The target was a phage tail protein from a Caulobacteraceae bacterium, possibly a single domain of it.

Target sequence: MNLASKILAIKLKEETMSVPEWDAIIGIREMNVEQRLRFAEDAKKWPAVAMVRLLITCAFDPETGKPLFEQAHHDSLLQQPGAVVDRIVTEICRISGLGTAESEAAEKN

Starting nanobody, numbered sequentially like the target: QVQLQESGGGLVQPGGSLRLSCAASGSSISGYIMGWYRQPPGKQREWVATIFFLRLRLYADSVKGRFAISRDNAKNTVYLQMNDLKPEDTAVYYCNADKGYTQSWGQGTQVTVSS

Predicted starting complex, target first:
């Protein structure tokens, strides 16, 4: 196996997280390059839609490995409590290397 | 319908700091994702920063490490702390509230960074 083939076989990071409000443990997966670019563009324009699309893309059922949500759930997910969805999206962004704490030093002015 | 009013703009020297405020009325900001955008002279409006419902914050690359967005839901206010200001930060700064398919915009506050 050449170096490129070895590199491209590396899997995206996955974790599980507890969502007590849903009485559930869910899977979350790192964004790939295309998904990160889509999230970045969506978030600049319509951040609530970006959040829900990311949830549909990156949340999975840990027992089956299949997506937890589907595109048909989009509008229903917009009606979920924002803080719950925010916490999940924050964890997806964290494992994807996005959403830093750089701004904390600037808040002290 | 949430209504937004920015304040805190002004003239500042390069390397200086400003803190912008966005006071909201008509609705609580706790139900909105909040953001700052800016329009430099002769250019299109560009994104600066977004703060989600809790702690997730996103920044444009040009302002990372210099700007900090924050929200105080009890005061119904969003802030943009701007440090180490540069001439290219000169723009009208706009506050935005996003609730899915609905957005509200403030009228803007001028920031000018000049010697």
């Amino acid at each position: 196996m050449n170096l490129a083939s070895k590199i491209l076989a590396i899997k995206l990071k996955e974790e599980t997280m507890s969502v007590p409000e849903w009485d559930a443990i869910i899977g979350i997966r790192e964004m790939n390059v295309e998904q990160r670019l889509r999230f970045a563009e969506d978030a600049k324009k319509w951040p609530a839609v970006a959040m829900v699309r990311l949830l549909i893309t990156c949340a999975f059922d840990p027992e089956t490995g299949k997506p937890l949500f589907e595109q048909a759930h989009h509008d229903s997910l917009l009606q979920q409590p924002g803080a719950v969805v925010d916490r999940i999206v924050t964890e997806i962004c964290r494992i994807s290397g996005l959403g830093t704490a750089e701004s904390e030093a600037a808040e002290k002015n | 319908q949430v209504q937004l009013q920015e304040s805190g703009g002004g003239l500042v020297q390069p390397g200086g700091s400003l803190r912008l405020s966005c006071a909201a009325s008509g609705s609580s900001i706790s139900g909105y994702i909040m953001g700052w955008y800016r329009q430099p002279p002769g250019k299109q409006r560009e994104w600066v920063a977004t703060i989600f419902f809790l702690r997730l914050r996103l920044y444009a690359d040009s302002v990372k490490g210099r700007f900090a967005i924050s929200r105080d839901n009890a005061k119904n206010t969003v802030y943009l702390q701007m440090n180490d200001l540069k001439p290219e930060d000169t723009a009208v700064y706009y506050c935005n509230a996003d609730k899915g398919y609905t957005q509200s915009w403030g009228q803007g506050t001028q920031v000018t960074v000049s010697s």

All structures and binding effects here were predicted by computation, and none was measured.

## Candidate 1

With tyrosine in place of the nanobody's Leu58 and isoleucine in place of Tyr59 in CDR2, plus valine in place of Thr102 in CDR3, computed binding went down. Tyr58 kept leucine's contact with the target's Phe39 and added Ala43, while position 102 still only grazed target Trp46. Ile59, lacking a hydroxyl, lost tyrosine's hydrogen bond and packing with target Ser103, a possible cost. The starting design remained the running best.

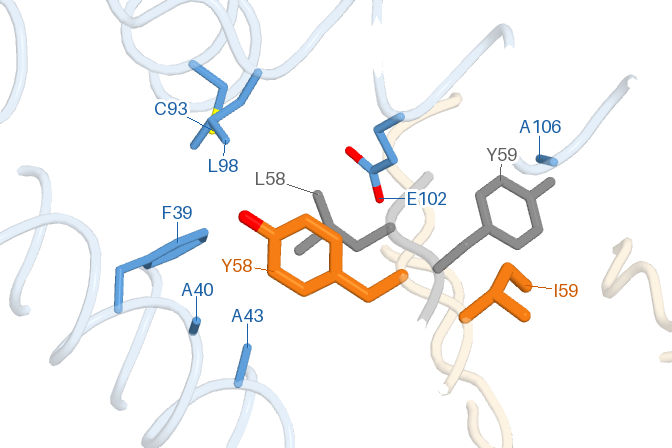
Tyr58 and Ile59 near target Phe39 and Ala43, with old side chains gray, new ones orange and target residues blue. These views use one predicted model apiece and draw its polar contacts as dashes; the text counts only contacts that most of the models share.

## Candidate 2

Phenylalanine in place of Ile33 (CDR1), valine in place of Tyr59 and alanine in place of Asp98 (CDR3) scored far below the start. No reliable binding arrangement emerged. Ile33 and Asp98 had both rested against the target's Pro47, and Asp98 had hydrogen-bonded to the target's Ala48 backbone. A ring may have crowded this patch, and alanine could not supply that bond.

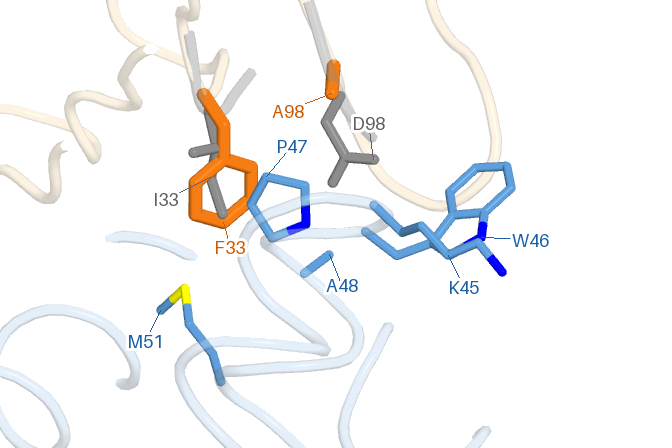
Phe33 and Ala98 with target Pro47 and Ala48.

## Candidate 3

Tyrosine in place of Ile33, histidine in place of Leu56 (CDR2) and tyrosine in place of Lys99 (CDR3) were together predicted to be strongly deleterious. Docking was again uncertain. Leu56 had lain against the target's Cys93, while Lys99 had only brushed target Ala48. A ring at position 33 was a suspect once more, though not tested alone.

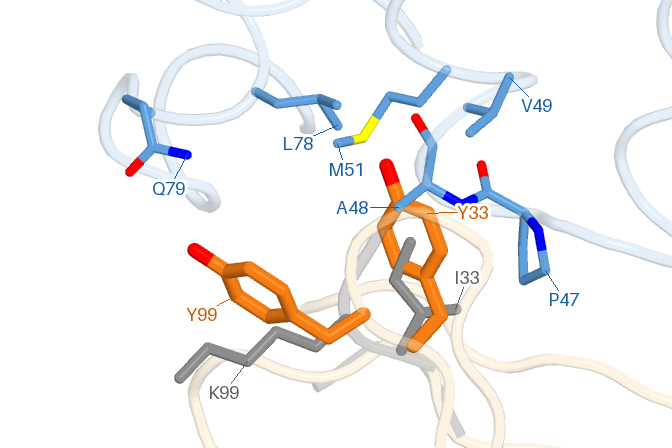
Tyr33 and Tyr99, laid onto the earlier pose, near target Pro47 and Ala48.

## Candidate 4

This candidate had valine in place of Ile33, glycine in place of Phe52 (CDR2) and asparagine in place of Asp98. Computed binding went up, and it became the running best. Val33 still met the target's Pro47 and Ala48, and Asn98 kept the Ala48 bond while adding target Trp46. Gly52 gave up the ring's packing on target Pro47 and Met51.

Nanobody Leu56 now reached Met51, and the backbone of nanobody Arg55 bonded to target Asp86, suggesting that CDR2 had room to settle. Framework Tyr37 gained packing on target Lys44, although CDR3's Tyr101 lost its bonds to target His74 and Asp75 and its contact with Leu78.

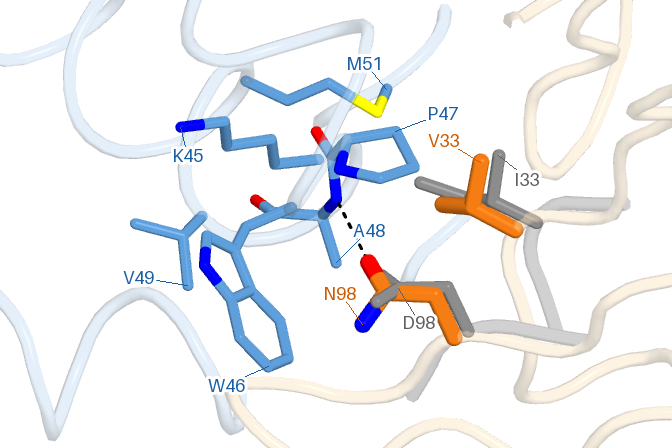
Asn98 and Val33 beside target Trp46, Pro47 and Ala48.

## Candidate 5

Proline in place of Gly52 was expected to make a much weaker binder than the running best. The complex could not be modelled with confidence. Glycine had hardly touched the target's Asp86, so the likelier problem was that proline's bulkier, rigid ring disturbed the shape of CDR2.

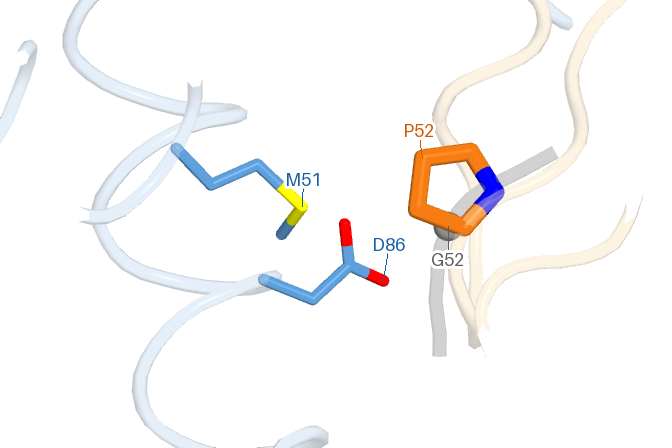
Pro52 with target Met51 and Asp86.

## Candidate 6

Asparagine in place of Phe53 in CDR2 was superior by the score and was carried forward. It kept the contact with the target's Gly82 and the backbone hydrogen bond to Asp86, but shed the ring's packing on Met51 and Asp86. Nanobody Tyr37 also stopped packing on target Lys44. The lost contacts did not explain the gain, though a polar amide may have suited the acidic surroundings better.

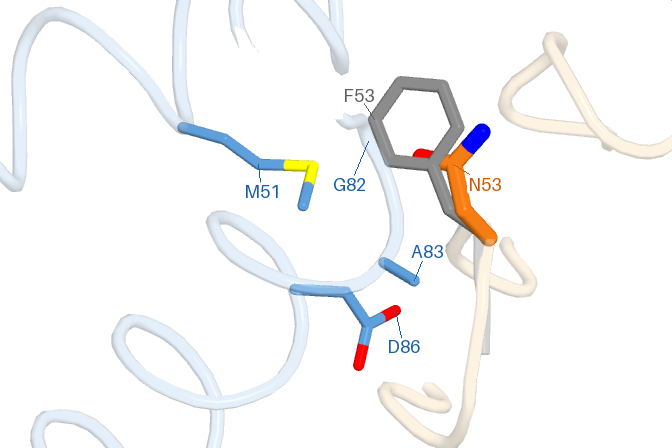
Asn53 near target Gly82 and Asp86.

## Candidate 7

Computed binding fell sharply with phenylalanine in place of Gly52, tyrosine in place of Arg55 and serine in place of Lys99. The nanobody had no dependable placement. Arg55 had packed against the target's Thr90 and formed a salt bridge with Glu91, which tyrosine could not reproduce. The restored ring at 52 may also have crowded the loop.

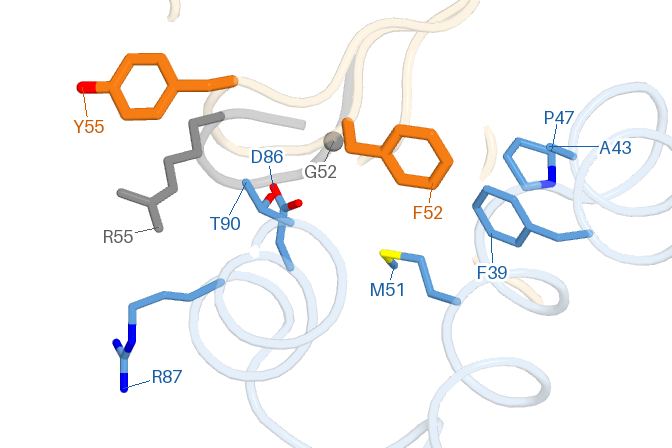
Tyr55 and Phe52 with target Met51, Asp86 and Thr90.

## Candidate 8

Phenylalanine in place of Gly52, tyrosine in place of Asn53 and glycine in place of Leu54, all in CDR2, scored far below the running best. Both rings packed on the target's Met51, but Gly54 lost leucine's packing on target Ala83, Asp86 and Arg87. Nanobody Leu56 moved from Met51 to target Cys93, and both it and Arg55 lost their backbone bonds to Asp86. Aromatic packing apparently did not make up for these losses.

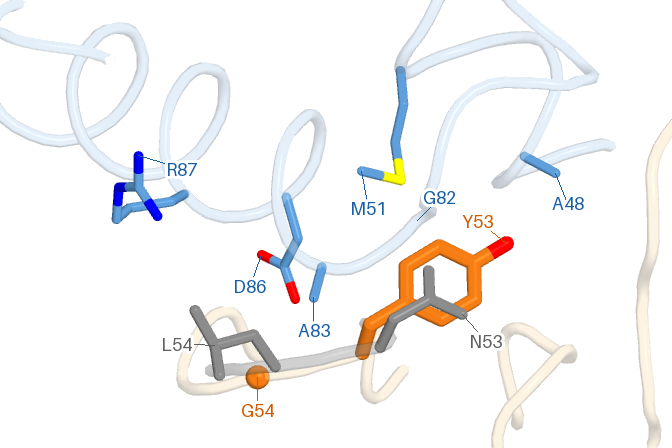
Tyr53 and Gly54 beside target Met51, Ala83 and Asp86.

## Candidate 9

Methionine in place of Asn53, glutamate in place of Leu54 and serine in place of Thr102 gave a design expected to be a weaker binder. Met53 kept asparagine's contacts, and Ser102 stayed peripheral. Glu54 lost the contact with the target's Arg87 and brought a negative charge close to Asp86, so repulsion plausibly outweighed some new packing elsewhere.

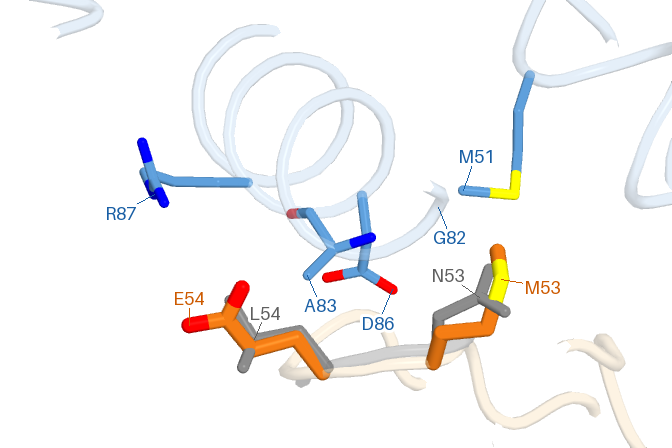
Glu54 and Met53 near target Gly82, Asp86 and Arg87.

## Candidate 10

Glutamine in place of Asn53, leucine in place of Arg57 (CDR2) and serine in place of Thr102 were jointly predicted to be beneficial, making this the running best. Gln53 preserved the contacts with the target's Gly82 and Asp86, and Ser102 still only skimmed Trp46. Leu57 packed against target Glu102, where arginine had lacked a steady partner, while framework contacts with the target's C-terminal end disappeared. The leucine may have helped, but no mutation was isolated.

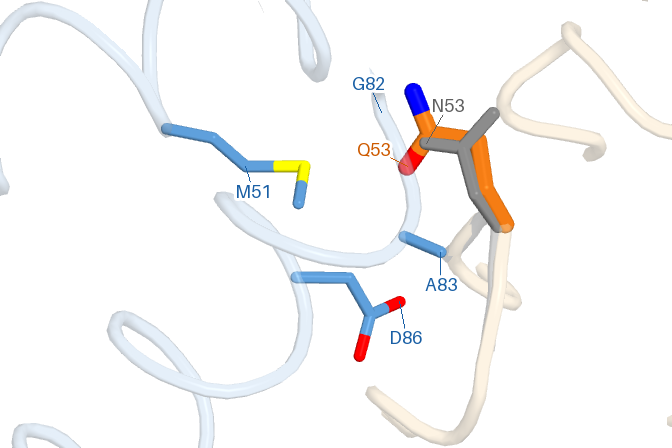
Gln53 beside target Gly82 and Asp86.

## Candidate 11

With glycine in place of Gln53, computed binding dropped steeply. No trustworthy complex was obtained. Glutamine's bond to the target's Asp86 had come from its backbone, which glycine also has, so the side chain probably mattered for covering target Gly82 or steadying the loop.

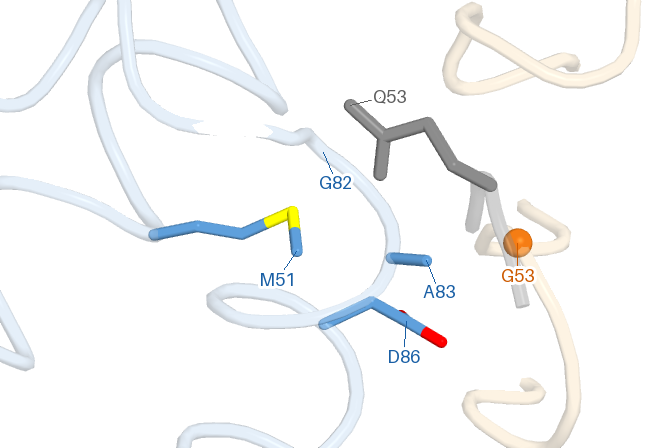
Gly53 with target Gly82 and Asp86.

## Candidate 12

Phenylalanine in place of Gly52, this time alone, was far inferior by the score. The ring regained the target's Pro47 and Met51, but nanobody Leu56 shifted from Met51 to target Cys93, and the backbones of Arg55 and Leu56 released Asp86. This reproduced the losses around those residues in candidate 8 and suggested that bulk at 52 kept the loop from seating properly.

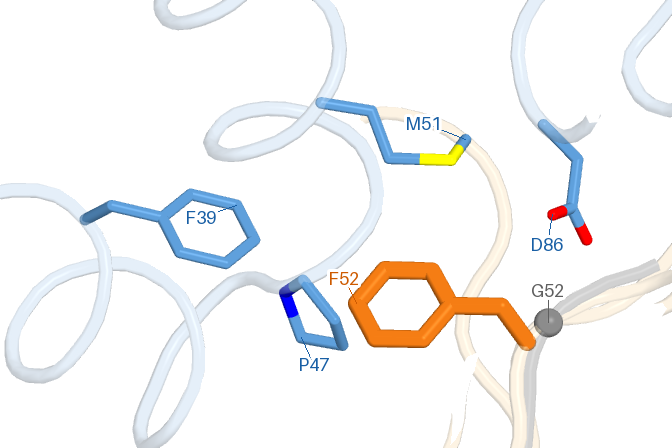
Phe52 near target Pro47, Met51 and Asp86.

## Candidate 13

Serine in place of Thr50 (CDR2), glycine in place of Leu56 and histidine in place of Tyr101 were predicted to be highly deleterious. The binding mode became uncertain. Thr50 had touched the target's Pro47, and Leu56 had covered Met51, Val89 and Thr90. Tyr101 had packed on target Trp46, Val49 and His74 and hydrogen-bonded to Arg53. Shrinking all three probably removed too much contact surface.

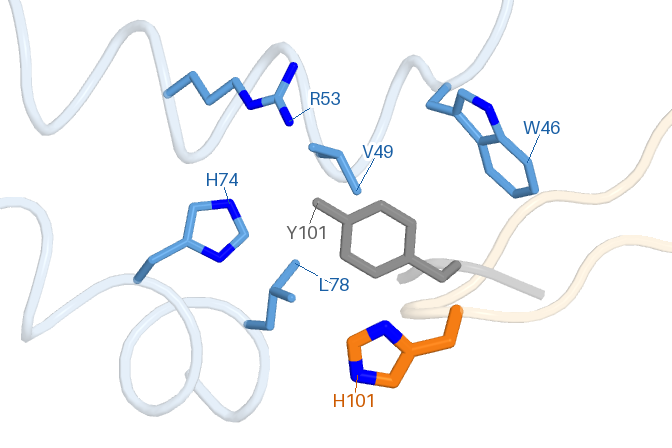
His101, laid onto the earlier pose, among target Trp46, Val49, Arg53 and His74.

## Candidate 14

Glutamine in place of Arg55, leucine in place of Tyr59 and asparagine in place of Gln103 (CDR3) were predicted to be neutral, and the running best stayed. Gln55 kept the contacts with the target's Asp86 and Thr90, suggesting that its charge was dispensable, and Tyr59 had by then had little contact to lose. Asn103 held the bond to the target's Lys45 backbone but left Trp46. The nanobody shifted, and new contacts from Asn98 and Tyr101 to Trp46, and from Leu56 to Thr90, may have compensated.

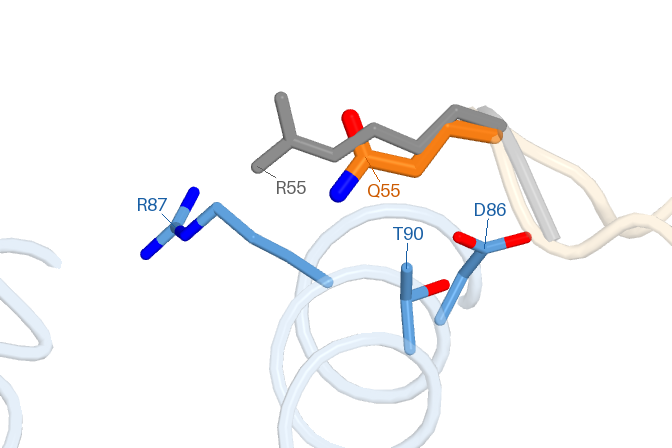
Gln55 beside target Asp86 and Thr90.

## Candidate 15

Tyrosine in place of Gly100 in CDR3 scored below the running best. Where glycine had made only glancing contacts, the ring packed on the target's Leu78 and Gln79 and hydrogen-bonded to Gln79. However, neighboring nanobody Tyr101 lost its bond to target Arg53, perhaps the more valuable interaction.

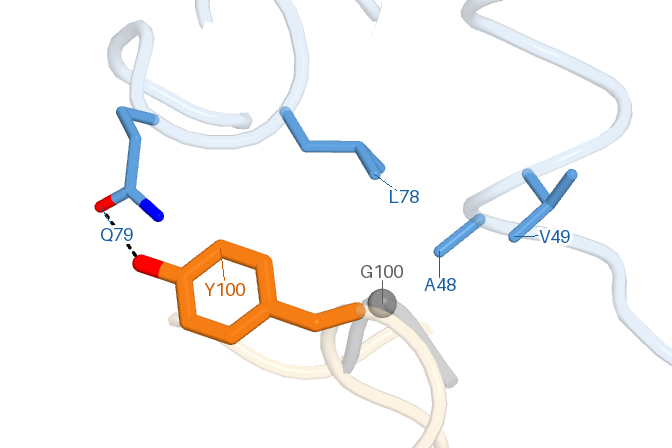
Tyr100 near target Leu78 and Gln79.

## Candidate 16

Computed binding went down with valine in place of Leu54. Valine kept the contact with the target's Ala83 and the backbone bond to Asp86, but no longer packed on Asp86 or Arg87. It seemed too short, and a new backbone bond from nanobody Leu56 to target Thr90 did not offset the loss.

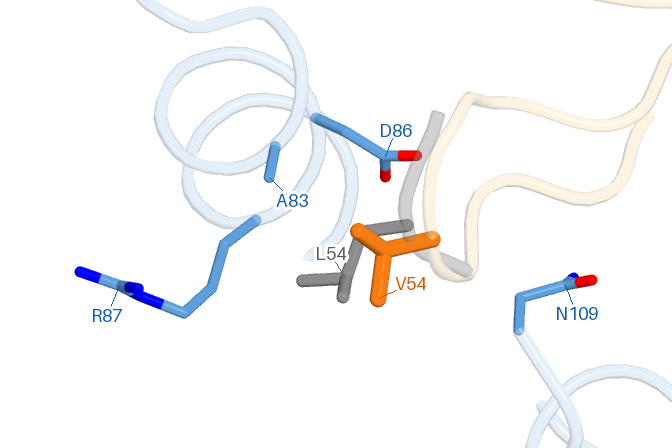
Val54 with target Ala83, Asp86 and Arg87.

## Candidate 17

Isoleucine in place of Val33, tyrosine in place of Gln53 and isoleucine in place of Asn98 were expected to give a far weaker binder. No convincing pose was found. Ile98 could not form asparagine's side-chain bond to the target's Ala48 backbone, and the larger residues at 33 and 53 may have added crowding near target Pro47 and Gly82.

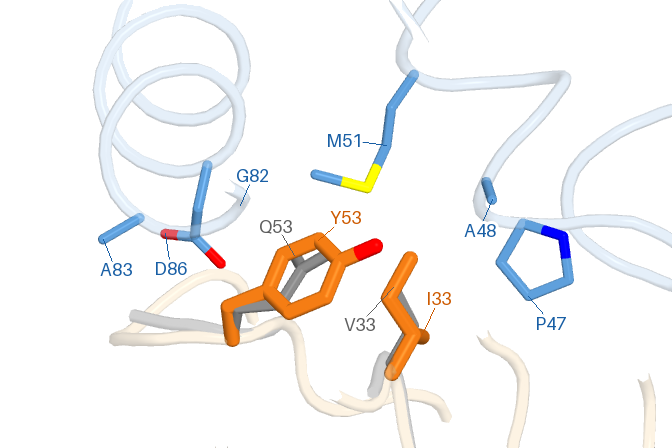
Tyr53 and Ile33 with target Pro47, Ala48 and Gly82.

## What the predictions favored

Candidate 10 was the best overall, scoring far above the start with a confidently predicted interface. It carried Val33, Gly52, Gln53, Leu57, Asn98 and Ser102.

Final sequence: QVQLQESGGGLVQPGGSLRLSCAASGSSISGYVMGWYRQPPGKQREWVATIGQLRLLLYADSVKGRFAISRDNAKNTVYLQMNDLKPEDTAVYYCNANKGYSQSWGQGTQVTVSS

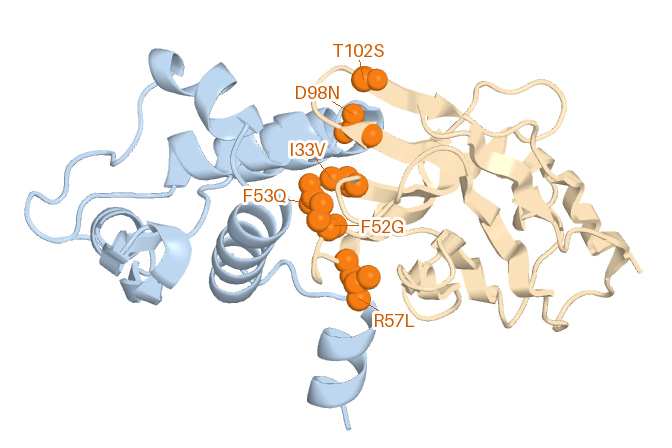
The final complex, with the target pale blue, the nanobody pale orange and side chains that differ from the start as orange spheres.

The predictions favored a CDR2 whose backbone, from 53 to 56, could hydrogen-bond to the target's Asp86. That went with glycine at 52 and an amide side chain at 53. Leucine at 54 reached target Ala83, Asp86 and Arg87, while leucine at 56 covered Met51, Val89 and Thr90. Leucines at 57 and 58 extended the contact to target Glu102 and Phe39.

Along the target's Lys44 to Val49, the favored design placed compact Val33 and Thr50 against Pro47 and framework Trp47 against Lys44. Its Tyr37, Asn98 and Gln103 offered polar side chains to the target's backbone, and its Tyr101 combined aromatic packing with a bond to target Arg53.

The clearest mutations to avoid, each tested alone, were phenylalanine or proline at 52, glycine at 53, valine at 54 and tyrosine at 100. Rings at 33, a negative charge at 54 and nonpolar residues at 98 were disfavored only in combination with other mutations. Added packing was not predicted to pay when it cost neighboring residues their hydrogen bonds.